A nanobody against a MarR family regulator from Caenispirillum bisanense

The starting design is a 123-residue nanobody that lies across a helical surface of its target, a MarR family DNA-binding transcriptional regulator from Caenispirillum bisanense. All structures and binding effects described here come from prediction, not measurement.

Target sequence: MSLFRPDASIGFLTTDVSRLIRRAFERELAASDLPLTVGQARTLAYVVAHAGRRQSALAERMGIEPMTLVNFLDQLEQLGLVERRPHPSDRRAKTVHTTPAAEPLLAALDAIAGRVRARVVAGLTPRRVDALIDTLEHIRDGLTGGEDAS

Starting design: QVQLQESGGGLVQAGGSLRVSCAASGRSIRRYAVAWFRQAPGKEREFLAAMYSNGNTKYGDSVRGRFTISRDYAKNSVDLQLDGLRPEDTAVYYCAAGRLLALSISEELYDYWGQGTQVTVSS

Numbering runs sequentially along each chain and follows no antibody scheme. At one end of the site, the binder meets an acidic patch: Arg27 pairs with target Asp134, Arg31 with target Glu137, and Arg99 with both of these and target Asp130. Binder Tyr32 and Tyr112 also hydrogen-bond to Asp130. Along CDR3, Asp111 forms a salt bridge with target Arg117, Leu109 rests on target Gly114, and Leu103 lies against target Val48 and Leu106. In CDR2, Asn54 and Asn56 bond to the backbone of target Ala49 and Val48, and Lys58 pairs with target Glu103.

Every mutation is in the binder, and each mutant is made from and compared with the parent, the best design so far.

1. Leu100Glu and Leu109Phe change CDR3, where Leu100 has no steady partner and Leu109 touches only target Gly114. Once both are made, the predicted interaction is strengthened, and this mutant becomes the parent. Glu100 forms a salt bridge with target Arg117, while Phe109 covers target Ala113, Gly114 and Arg117. Binder Ile105, Ser106 and Glu108 also gain contacts. Small helix residues plausibly leave room for a flat ring, though the new charge pair could equally supply the gain.

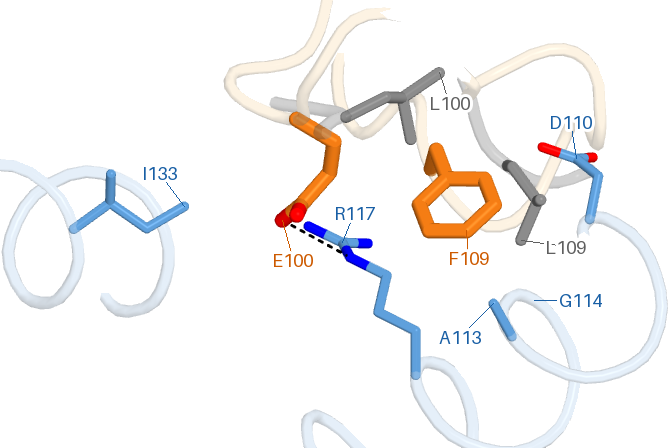
Leu109Phe and Leu100Glu, with old side chains in gray, new ones in orange, and target Asp110, Ala113, Gly114, Arg117 and Ile133 in blue. These views use one predicted model apiece and draw its polar contacts as dashes; the discussion ignores those that don't recur across predictions.

2. Asn54Ile alters a CDR2 residue that grazes target Ala49, and Arg99Met replaces the CDR3 arginine that bridges target Asp130, Asp134 and Glu137 and leans on Ile133. With this pair, binding drops sharply, per model, and the parent stays. No reliable pose emerges. Losing three salt bridges to an uncharged methionine is the likeliest cause, although the two mutations are not tested apart.

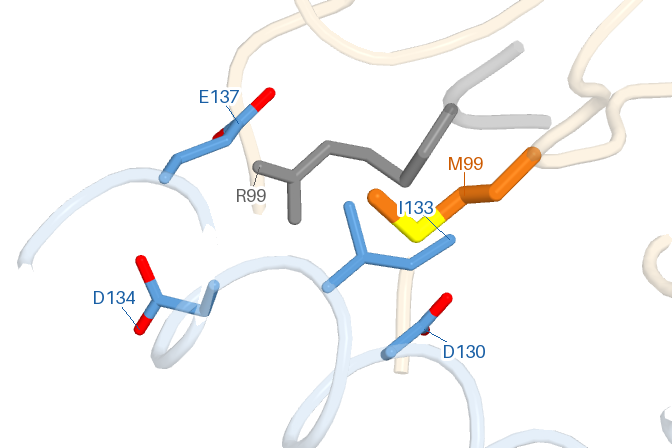
Arg99Met beside target Asp130, Ile133, Asp134 and Glu137.

3. Arg27His in CDR1 accompanies Tyr112Ser in CDR3. Arg27 pairs with target Asp130 and Asp134, while Tyr112 rests on target Pro126 and bonds to Asp130. From what the model says, the mutations likely diminish binding greatly, and neither is kept. His27 still bonds to target Asp130, but Ser112 holds nothing steadily. The pose shifts, making a few new hydrogen bonds while breaking the binder's Tyr32 hydrogen bond and Lys58 salt bridge. Removing both a charge and a ring probably loosens this end of the interface.

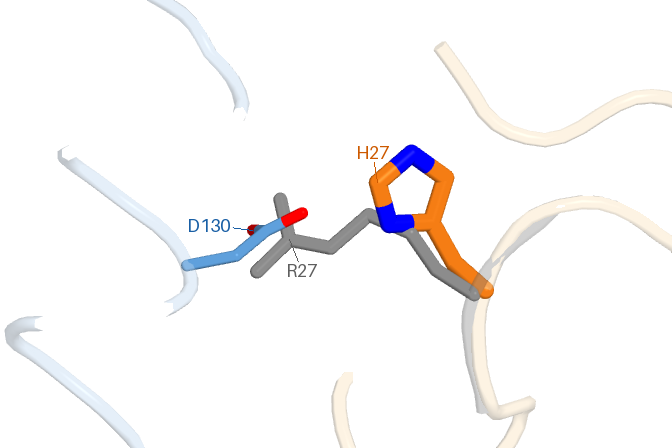
Arg27His near target Asp130, with the old binder laid onto the new pose.

4. Ser104Leu and Ser106Pro both face target Asp110, which Ser104 only brushes and Ser106 holds through backbone and side-chain hydrogen bonds. Once they are made, the modelled interaction is severely undermined, so the parent stands. The mutant cannot be placed with confidence. Proline has neither a backbone NH nor a hydroxyl and restricts loop shape, which may explain the loss, but the bulkier leucine could contribute.

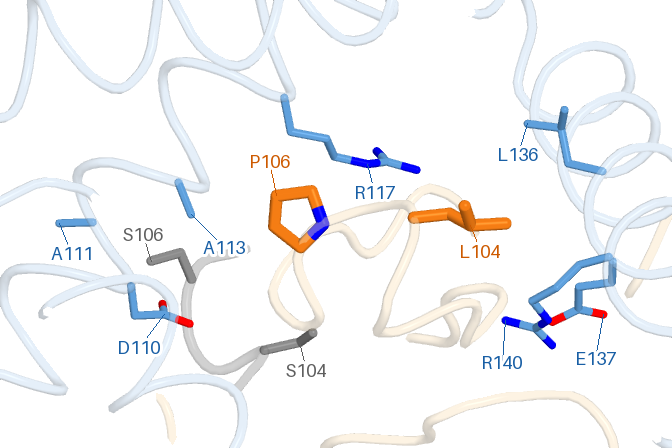
Ser106Pro and Ser104Leu laid onto the parent's pose, with target residues including Asp110, Ala111, Ala113 and Arg117.

5. Ser104Asn and Ser106Tyr replace the same two serines at target Asp110. Computed binding drops, and the parent is unchanged. Asn104 bonds to that aspartate through its backbone. Tyr106 lies on target Asp110 and Ala111 and bonds to the backbone of target Ala107, while binder Glu108 leaves target Gly114. The large ring seems to trade a close polar fit for less useful packing.

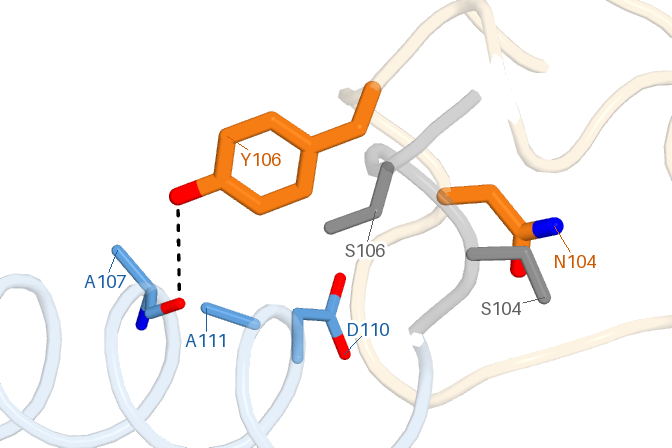
Ser106Tyr and Ser104Asn with target Ala107, Asp110 and Ala111.

6. Ser104Asp changes the serine at the edge of target Asp110, and Phe109Gly replaces the ring over target Ala113, Gly114 and Arg117. The model indicates that binding is likely much diminished, and the mutant is set aside. There is no trustworthy pose to inspect. Glycine offers no side chain for packing, and a new carboxylate may repel target Asp110, so either mutation could be responsible.

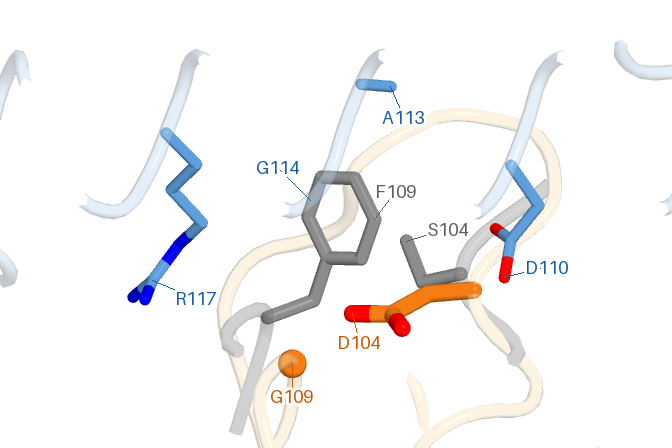
Phe109Gly and Ser104Asp with target Asp110, Ala113, Gly114 and Arg117.

7. Leu103Met and Phe109Tyr vary two hydrophobic CDR3 contacts: Leu103 with target Ala45, Val48 and Leu106, and Phe109 with target Ala113, Gly114 and Arg117. With both in place, the predicted interaction is undermined, and the parent remains. Tyr109 keeps the ring's partners, but Met103 reaches only target Val48, and binder Ile105 and Ser106 each lose a contact with target Asp110. A poorer fit of unbranched methionine is plausible, though the added hydroxyl cannot be cleared of blame.

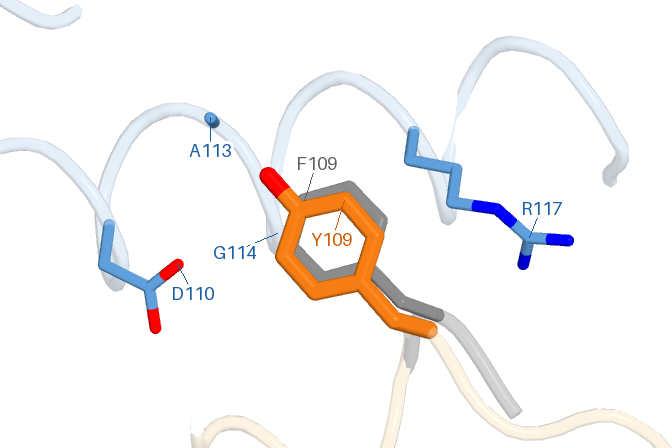
Phe109Tyr against target Asp110, Ala113, Gly114 and Arg117.

8. Ile105Leu comes alone, at a residue that touches target Ala107 and Asp110 and bonds to the latter through its backbone. Binding holds about steady, per model, and the parent keeps Ile105. Leu105 retains both contacts with target Asp110, while binder Ser106 loses two of its hydrogen bonds there. This suggests that neither the exact branching nor those two bonds are critical.

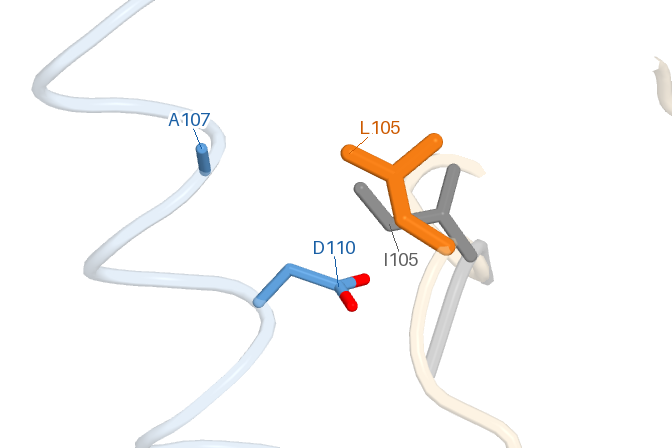
Ile105Leu next to target Ala107 and Asp110.

9. Lys58Arg changes the CDR2 partner of target Glu103, and Ala102Leu enlarges a CDR3 residue resting on target Ala49. From what the model says, the pair likely enhances binding, and both are carried forward. Arg58 keeps the salt bridge, and Leu102 has no steady contact in this structure. Arginine may engage the carboxylate better, but the contacts do not explain the gain.

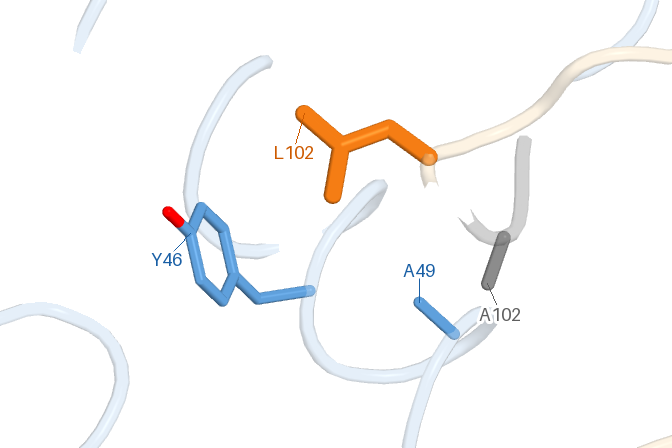
Ala102Leu near target Tyr46 and Ala49, with the old binder laid onto the new pose.

10. Glu108Lys and Phe109Leu alter neighbours in CDR3. Glu108 touches target Gly114 and bonds through its backbone to target Arg117, while Phe109 covers both and Ala113. Once the mutations are made, the computed interaction weakens, and they are dropped. Lys108 only skims target Arg117, and Leu109 misses target Ala113. Reduced coverage and a positive charge beside the arginine may both count.

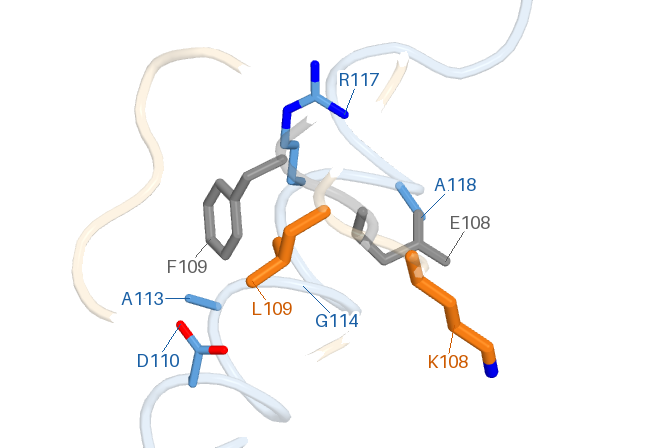
Phe109Leu and Glu108Lys with target Asp110, Ala113, Gly114, Arg117 and Ala118.

11. Glu100Asp and Asp111Asn change the two acids paired with target Arg117, the second of which also touches target Pro126. Binding falls, per model, leaving the parent in place. Asp100 keeps its salt bridge, whereas Asn111 keeps only the proline contact. Despite some new contacts elsewhere, binder Arg99 loses target Asp130 and Ser106 loses its backbone bond to target Asp110. Neutralizing position 111 is a likely cost, and shortening position 100 may disturb the loop.

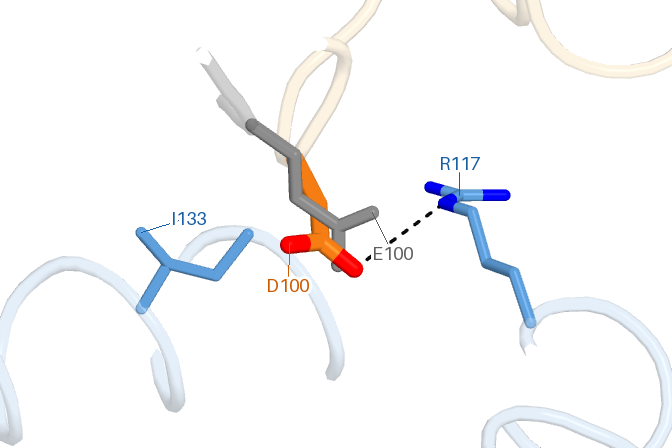
Glu100Asp with target Arg117 and Ile133.

12. Ser106Asp replaces a hydrogen-bond partner of target Asp110, and Asp111Leu replaces the acid at target Arg117 and Pro126. According to the model, binding is likely far weaker, and neither is retained. Asp106 has no stable contact, and Leu111 lies on target Pro126 and Val129 without a salt bridge. Binder Arg58 also loses target Glu103. Repulsion between aspartates probably compounds the missing charge pairs.

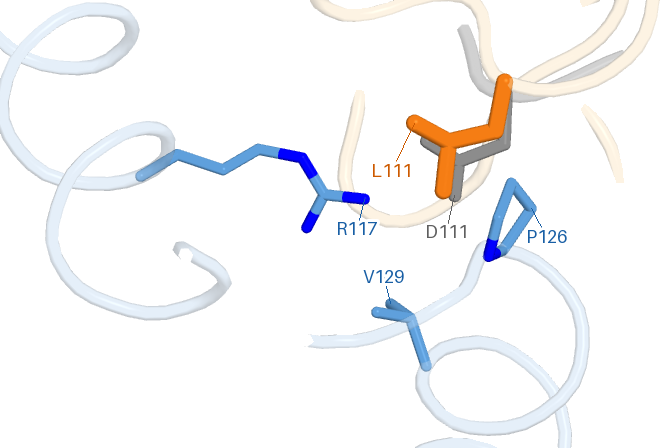
Asp111Leu with target Arg117, Pro126 and Val129.

13. Leu101Gly removes a CDR3 side chain that hardly reaches target Ala49. Once it is made, the predicted interaction is strengthened, giving a new parent. Gly101 has no steady contact either, so contacts do not account for the result. The gain belongs to this one mutation, perhaps because less bulk or a freer backbone lets the loop settle.

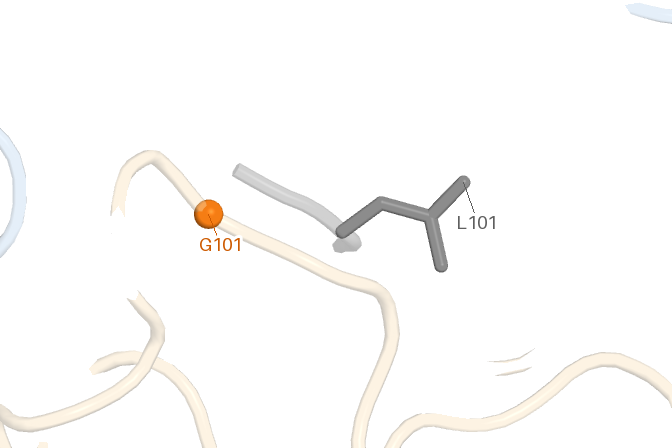
Leu101Gly, with the old binder laid onto the new pose and no target residue close enough to draw.

14. Arg31Lys changes a CDR1 residue now paired with target Asp134 and Glu137, and Glu108Asn changes the residue at target Gly114 and Arg117. Binding rises, per model, and both mutations are kept. Lys31 pairs only with target Asp134, and binder Ser106 gives up two hydrogen bonds. Asn108 preserves the glutamate's contacts, adds a bond to the backbone of target Gly114 and touches target Ala118. Its amide can donate a hydrogen bond where a carboxylate cannot, making it the likelier contributor, though it is not tested alone.

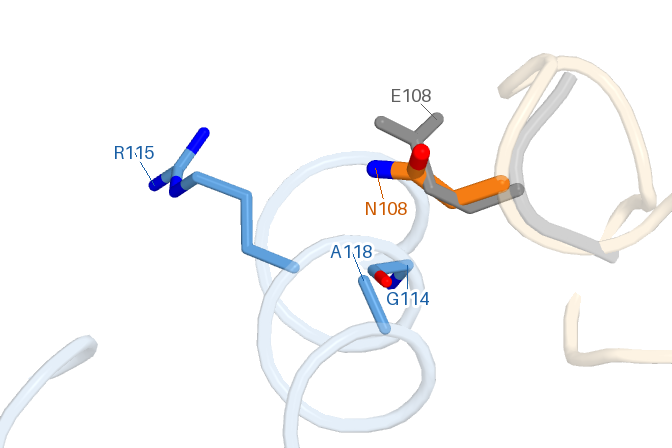
Glu108Asn with target Gly114, Arg115 and Ala118.

15. Arg27Thr and Asp111Tyr replace the arginine bridging target Asp130 and Asp134 and the aspartate at target Arg117 and Pro126. From what the model says, they likely diminish binding, and the parent stays. Thr27 has no lasting contact. Tyr111 spreads over target Pro126, Val129 and Asp130 and bonds to the last, which apparently does not repay the lost salt bridges.

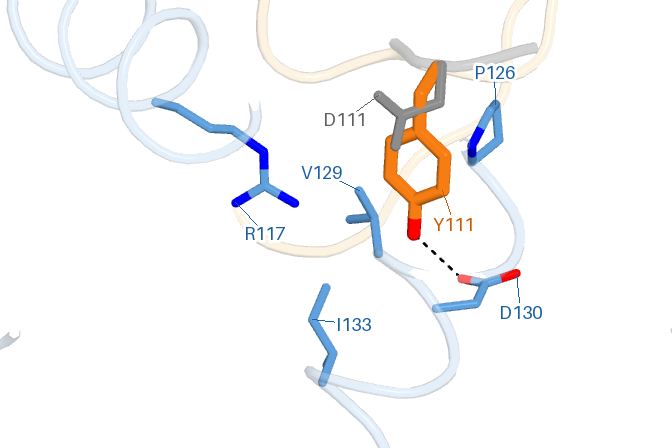
Asp111Tyr with target Arg117, Pro126, Val129, Asp130 and Ile133.

The best design is mutant 14, which carries Arg31Lys, Lys58Arg, Leu100Glu, Leu101Gly, Ala102Leu, Glu108Asn and Leu109Phe. It is predicted to bind far better than the start, with a confidently modelled interface in which Leu102 now nestles against target Ala45, Val48, Leu109 and Asp110.

Final design: QVQLQESGGGLVQAGGSLRVSCAASGRSIRKYAVAWFRQAPGKEREFLAAMYSNGNTRYGDSVRGRFTISRDYAKNSVDLQLDGLRPEDTAVYYCAAGREGLLSISENFYDYWGQGTQVTVSS

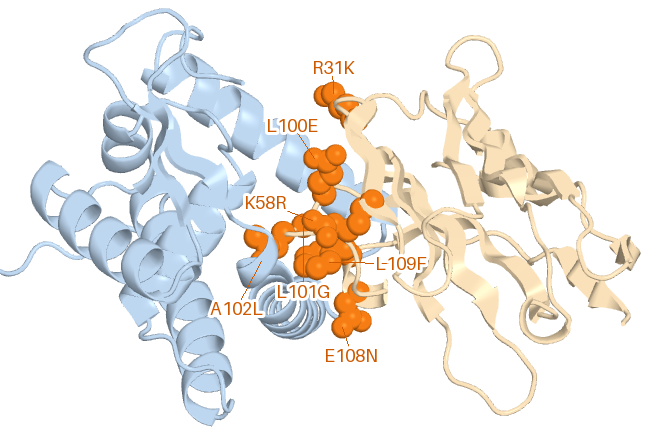
The final complex, with the target in pale blue, the binder in pale orange and side chains that differ from the start as orange spheres.

The predictions favor a binder that matches this target's charges. That means arginines at 27 and 99 and a basic residue at 31 facing the patch of target Asp130, Asp134 and Glu137, supported by tyrosines at 32 and 112. They also favor a basic residue at 58 for target Glu103 and aspartate at 111 for target Arg117. Glu100 arrives with a predicted gain, but its salt bridge is not among the final contacts.

Between these charges, the favored CDR3 has glycine at 101, leucines at 102 and 103, an amide at 108 and phenylalanine at 109 over target Ala113 and Gly114. The backbone of binder residues 103 to 106 bonds to target Asp110, with small serines at 104 and 106 and either isoleucine or leucine at 105. Since the losses all come from paired mutations, the cautions are inferences: avoid proline, bulk or acids at 104 and 106, smaller side chains at 109 and 112, and trading salt bridges for extra packing.